Student: What is the target, and where does the binder sit?

Tutor: It is the ribosome hibernation promoting factor from Leptospiraceae. The site spans its helices and the neighbouring loops and strands.

Student: Here is the target sequence: MKINYTWKHLDRSEAAEKYADEKLERVTKFVQKIVSCDVSFEAIHGEIHANMKLHADGNNFNAHNQDKDIYVCIDGLEDKIISQTSKHHDKKSQH

And the starting design, an 87-residue minibinder: SDYDKMKAELTPFAEEVFRTQDLSEIEFRNVLFHKVYELIEGFLGRVAKKYGLGKKHKKLIRAMRRAIRARLGKDVDQIIAELKAAQ

The predicted pose of the binder on its target:
């Protein structure tokens, strides 16, 4: 899955992007057609605000997390996006 | 303990970065959190190899990573506070 990253008011971290690529790839188990995936990291008042927007399977999935530790932010994005996409996937597989 | 070893590596790294680089506080924290990530992943890789942990242990490894990161994250805050106080 290709993720488009945006960095606001802090320098890009290749390590954080690699970590996010690895963790957020799990979403592909629950969606088939990904139109776009956008992740932003923004420094606000001494914390990192991480936002994810996923356009897949005719739906918009959104997640947000904030923490001083960007890797905690990414773990939170993973948890929230998997929760949303897995619920949607379960509904589609119920006939 | 393995936590103490990671803290012992983190502290001199943070001191060196603080002394030699002109970083904003946010940039400095991100550099330190990247070092924490490296320390944790190195440790977890060695543990996984030593005890044969693999795909069926993902939940355990995730829990270990989160616990260590939370503790080392507090250490980052303390290190930054101490370095600023010593200026």
């Amino acid at each position: 899955m290709k993720i488009n990253y945006t960095w606001k008011h802090l320098d890009r971290s290749e390590a954080a992007e690699k970590y996010a690529d690895e963790k957020l790839e799990r979403v592909t188990k629950f969606v088939q057609k990904i139109v776009s995936c956008d992740v932003s990291f923004e420094a606000i008042h001494g914390e990192i605000h991480a936002n994810m927007k996923l356009h897949a399977d005719g739906n918009n999935f959104n997640a947000h997390n904030q923490d001083k530790d960007i890797y905690v932010c990414i773990d939170g994005l993973e948890d929230k996006i998997i929760s949303q996409t897995s619920k949607h996937h379960d509904k589609k597989s119920q006939h | 303990s393995d936590y103490d070893k990671m803290k012992a590596e983190l502290t001199p790294f943070a001191e060196e970065v603080f002394r030699t680089q002109d970083l904003s506080e946010i940039e400095f924290r991100n550099v330190l959190f990247h070092k924490v990530y490296e320390l944790i992943e190195g440790f977890l890789g060695r543990v996984a190899k030593k005890y044969g942990l693999g795909k069926k242990h993902k939940k355990l490894i995730r829990a270990m990573r989160r616990a260590i990161r939370a503790r080392l994250g507090k250490d980052v805050d303390q290190i930054i506070a101490e370095l600023k106080a010593a200026q």

Tutor: All structures and binding effects here are computed rather than measured, and may be mistaken. Each trial makes swaps in the best binder so far, the template.

Student: If you tried F33→R, what would you anticipate for binding?

Tutor: A predicted decline. F33, on binder helix 2, rests against target K68 and D69. With arginine, no reliable placement emerges, so contacts cannot tell us why.

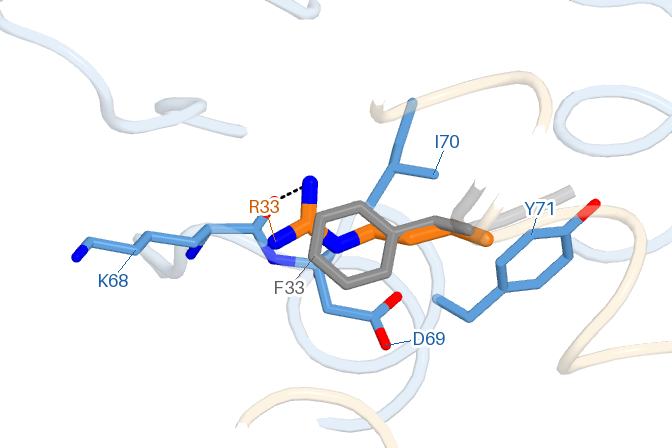
F33→R near target K68, D69 and Y71, with the old side chain gray, the new one orange and target residues blue. In every panel, a dashed line is a polar contact in that particular model; only those that persist from model to model count as bonds in the text.

Student: H34→D with R66→K: good or bad for binding?

Tutor: Good: predicted affinity rises greatly, and both swaps enter the template. H34 only leans on target A15, whereas D34 adds hydrogen bonds to target S13 and Y71, whose hydroxyls suit a carboxylate. On binder helix 3, K66 keeps the salt bridge to target D79 but loses the one to D75. Binder I26 and E27 also gain contacts. The new hydrogen bonds may matter, but neither swap is tested alone.

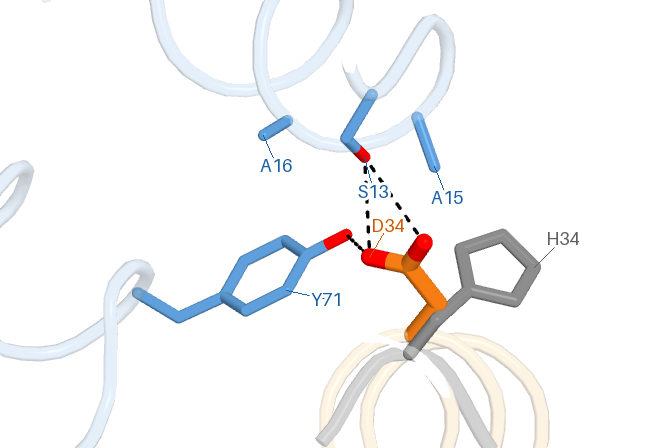
H34→D beside target S13, A15 and Y71.

Student: Does the I26→E variant bind more tightly than the template?

Tutor: No, it is predicted to bind far less tightly. I26 nestles against target A43, G46, E47 and I48, while the variant has no dependable pose. A negative charge probably sits badly on this partly nonpolar patch beside E47.

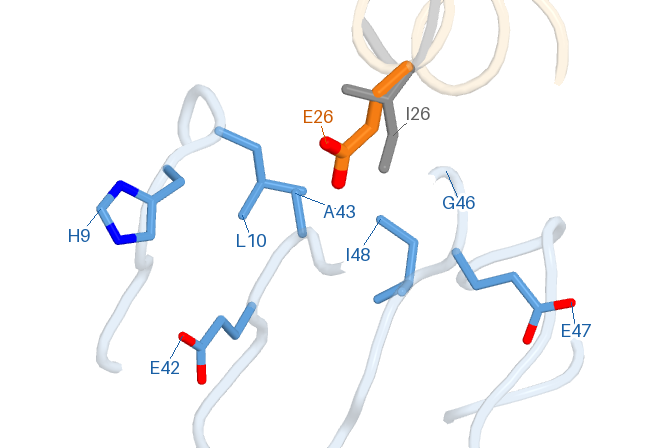
I26→E, overlaid on the template's pose, near target A43, G46, E47 and I48.

Student: What would you expect from R65→K with R69→P?

Tutor: A steep computed decline. Binder R65 lies against target Y19, and R69 touches target Y71 and pairs with D75. The variant's placement is uncertain. Proline cannot form that salt bridge and may distort helix 3, though the two effects are not separated.

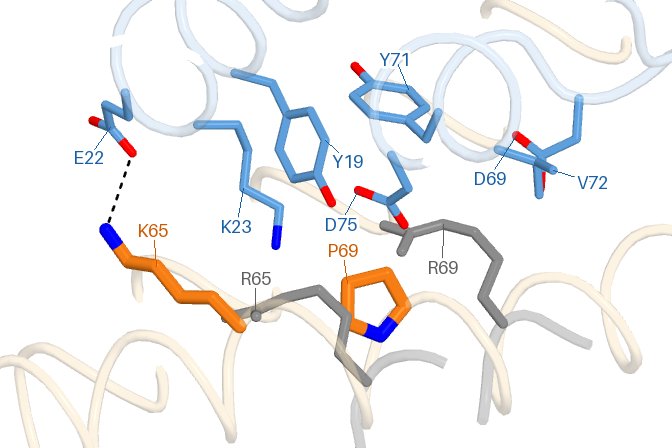
R65→K and R69→P near target Y19, K23, Y71 and D75.

Student: Is I26→W a good or bad idea?

Tutor: Bad: modelled binding drops sharply. Tryptophan meets the same target residues as isoleucine, but binder E27 loses its hydrogen bond to the target D11 backbone, and binder Y37 and R65 lose contact with target A15 and Y19, respectively. Although binder R62 gains a hydrogen bond, the bulky ring seems to disturb the wider fit.

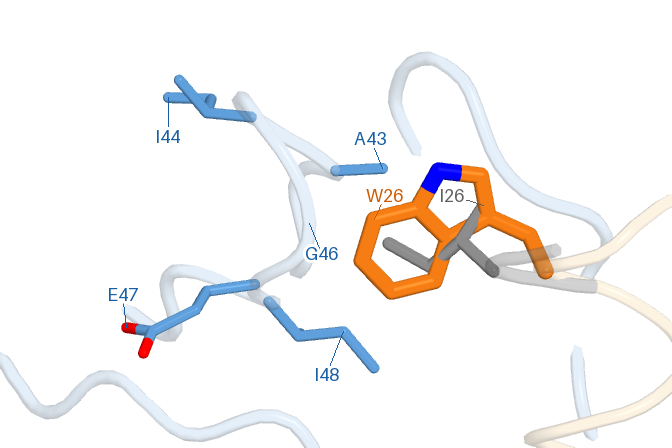
I26→W beside target A43, G46, E47 and I48.

Student: Does F33→I tighten binding?

Tutor: No, predicted binding is much weaker. Isoleucine still touches target D69 and Y71 but no longer K68, and binder I26 and E27 lose contacts too. A shorter, branched side chain may be a poor substitute for a flat ring.

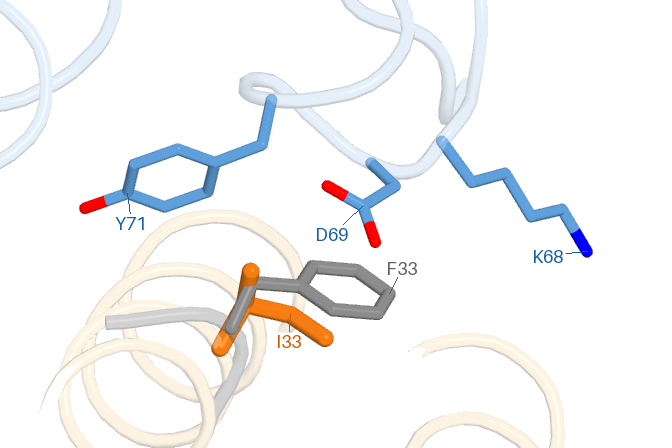
F33→I beside target K68, D69 and Y71.

Student: What outcome would you anticipate for R29→L with F33→Y?

Tutor: A large predicted decline. R29 grazes target K68, while leucine finds no lasting partner. Tyrosine keeps the phenylalanine's contacts, yet binder I26 slips from target G46, E47 and I48. This trial alone cannot divide the blame.

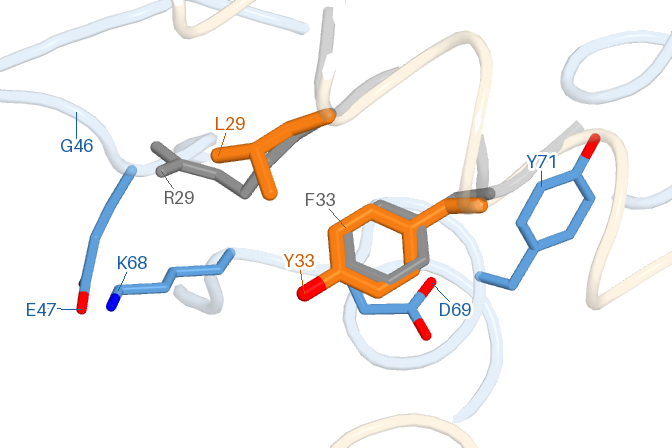
R29→L and F33→Y near target G46, K68, D69 and Y71.

Student: And R29→Q: good or bad?

Tutor: Bad: computed binding falls. Glutamine replaces a glancing contact with hydrogen bonds to the backbone of target G46 and K68. However, binder I26 loses some packing and E27 loses its backbone bond to target D11, which may outweigh the local gain.

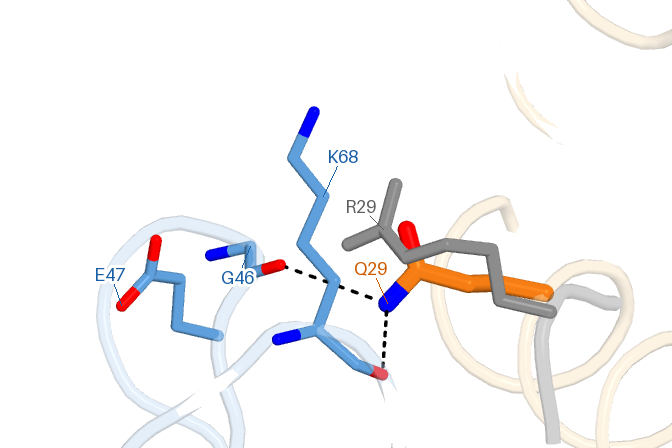
R29→Q beside target G46, E47 and K68.

Student: Does the D34→L variant hold the target more tightly?

Tutor: No, far less tightly in the prediction, with no trustworthy pose. Leucine's side chain cannot accept hydrogen bonds from target S13 and Y71, which suggests that aspartate's bonds there are important.

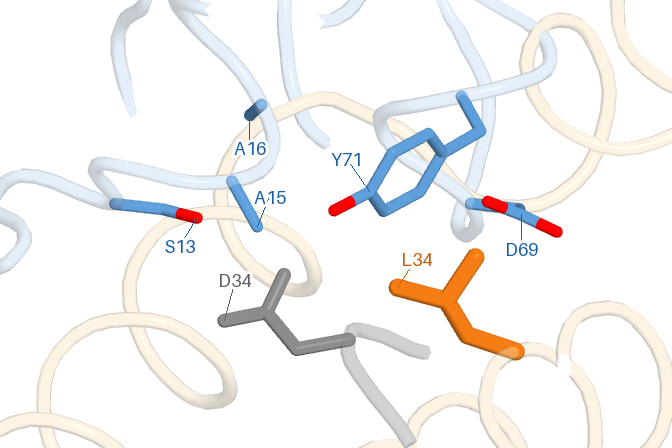
D34→L, overlaid on the template's pose, near target S13, A15 and Y71.

Student: What would Y37→H do to binding?

Tutor: An improvement is predicted, and H37 joins the template. Histidine stays against target Y19 and Y71 while giving up A15. The smaller ring may fit better beside those tyrosines, but the contacts do not clearly explain the gain.

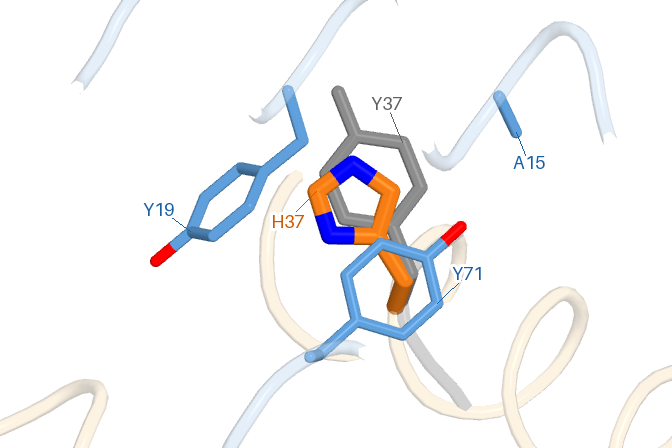
Y37→H beside target A15, Y19 and Y71.

Student: N30→Q with F33→Q: good idea or bad?

Tutor: Bad: expected affinity drops. Q30 settles against target I70, which N30 only skims. Q33 retains target D69 and Y71 but loses K68, which binder R29 now meets, and binder I26 and E27 shed packing. Losing the ring could contribute, though the swaps are not separated.

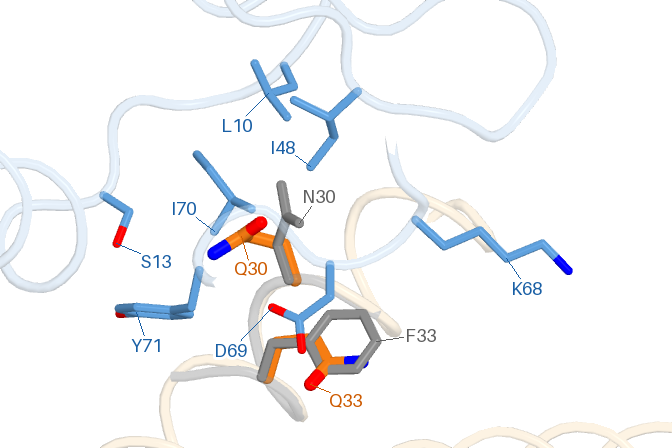
N30→Q and F33→Q near target K68, D69, I70 and Y71.

Student: Does I26→T bind more tightly than the template?

Tutor: No, about as tightly by prediction, so I26 stays. Threonine only brushes target A43, G46 and I48, where isoleucine packs closely. Apparently a compact, uncharged side chain is enough.

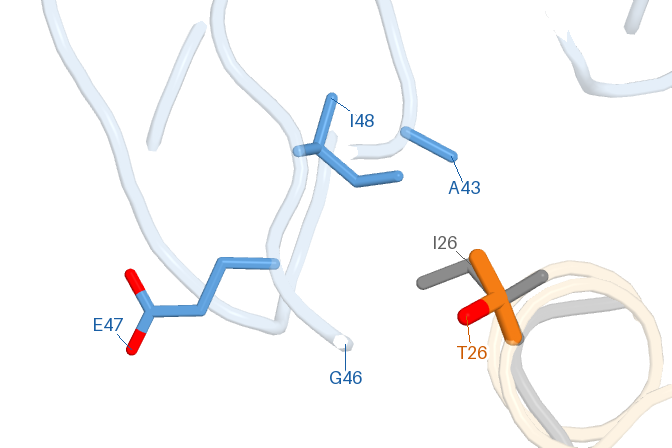
I26→T beside target A43, G46, E47 and I48.

Student: What would you anticipate from F33→R with R69→I?

Tutor: A large computed decline. R33 trades target K68 and D69 for I70, while binder position 69 moves from target Y71 to target D69. The whole binder shifts, gaining contacts at D34 and R62 but losing some at I26 and E27. Either swap could be responsible.

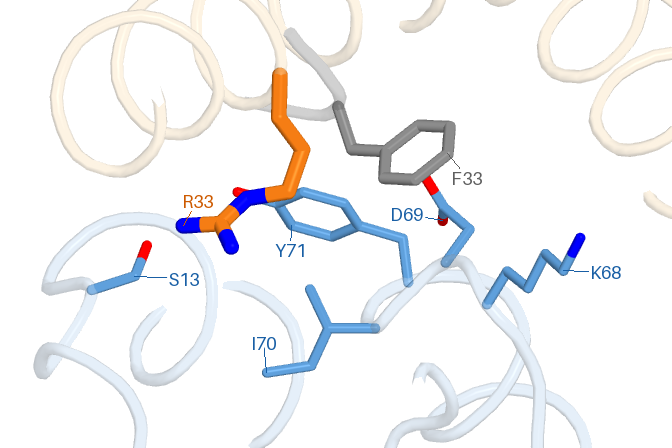
F33→R near target K68, D69, I70 and Y71.

Student: Is E27→N good or bad for binding?

Tutor: Good: predicted affinity rises, and the template takes N27. Both side chains lie against target L10 and D11, with a hydrogen bond to the D11 backbone. Glutamate also puts a negative charge close to that aspartate, so the neutral amide probably relieves repulsion.

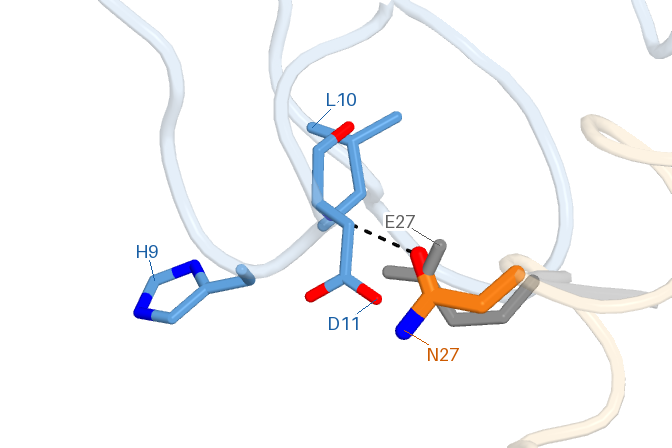
E27→N beside target H9, L10 and D11.

Student: Does R69→P alone give tighter binding?

Tutor: No, modelled binding is far weaker. Binder R69 hydrogen-bonds to target Y19, rests on Y71 and forms a salt bridge with D75. Proline merely grazes target D69, and binder F33 loses target Y71. So proline is damaging even without R65→K, plausibly through lost contacts and helix strain.

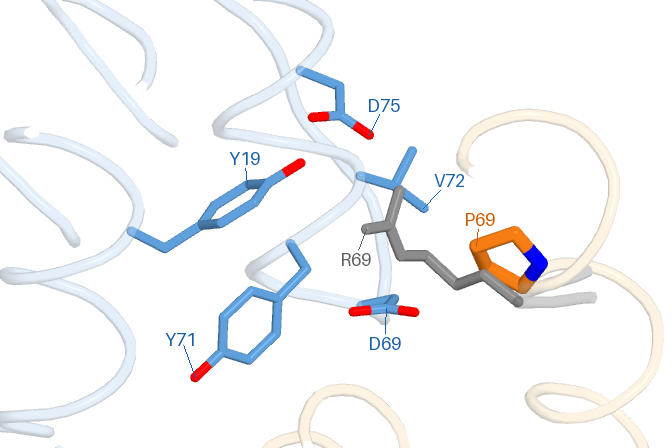
R69→P near target Y19, D69, Y71 and D75.

Student: What would you expect from F33→Y alone?

Tutor: Essentially no predicted change, so F33 stays. Tyrosine keeps target D69 and Y71 and adds K68, while binder R69 loses its hydrogen bond to target Y19. This casts suspicion on R29→L in the earlier pair, although the template has changed since.

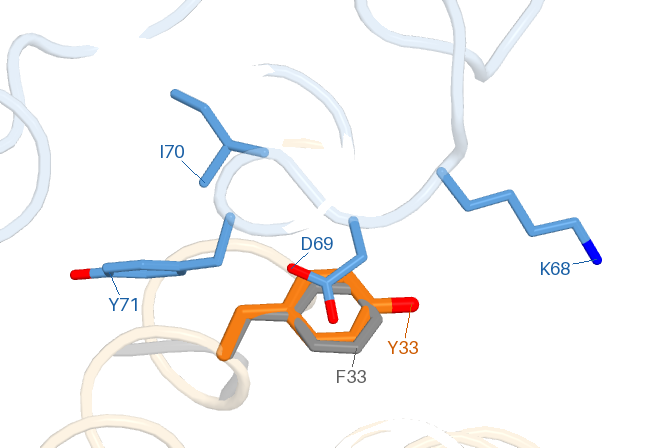
F33→Y beside target K68, D69 and Y71.

Student: Which design ranks highest overall?

Tutor: The one carrying E27→N, H34→D, Y37→H and R66→K, predicted to bind far better than the start: SDYDKMKAELTPFAEEVFRTQDLSEINFRNVLFDKVHELIEGFLGRVAKKYGLGKKHKKLIRAMRKAIRARLGKDVDQIIAELKAAQ

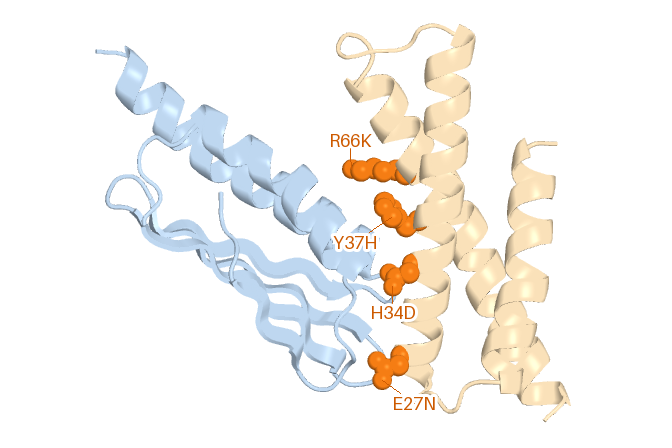
The final complex, with the target pale blue, the binder pale orange and side chains that differ from the start as orange spheres.

Student: So what does this target want from a binder?

Tutor: The predictions favor surrounding target Y71 with an aromatic ring at binder position 33, an aspartate at 34 that also bonds to target S13, a histidine at 37, and an arginine at 69 that reaches target Y19 and D75. Binder R62 pairs with the acidic target E78 and D79, though no swap tests it.

They also favor a compact, uncharged residue at binder position 26, a neutral amide at 27, and keeping arginine at 29. They argue against bulk or negative charge at 26, isoleucine or arginine at 33, leucine at 34 and proline at 69.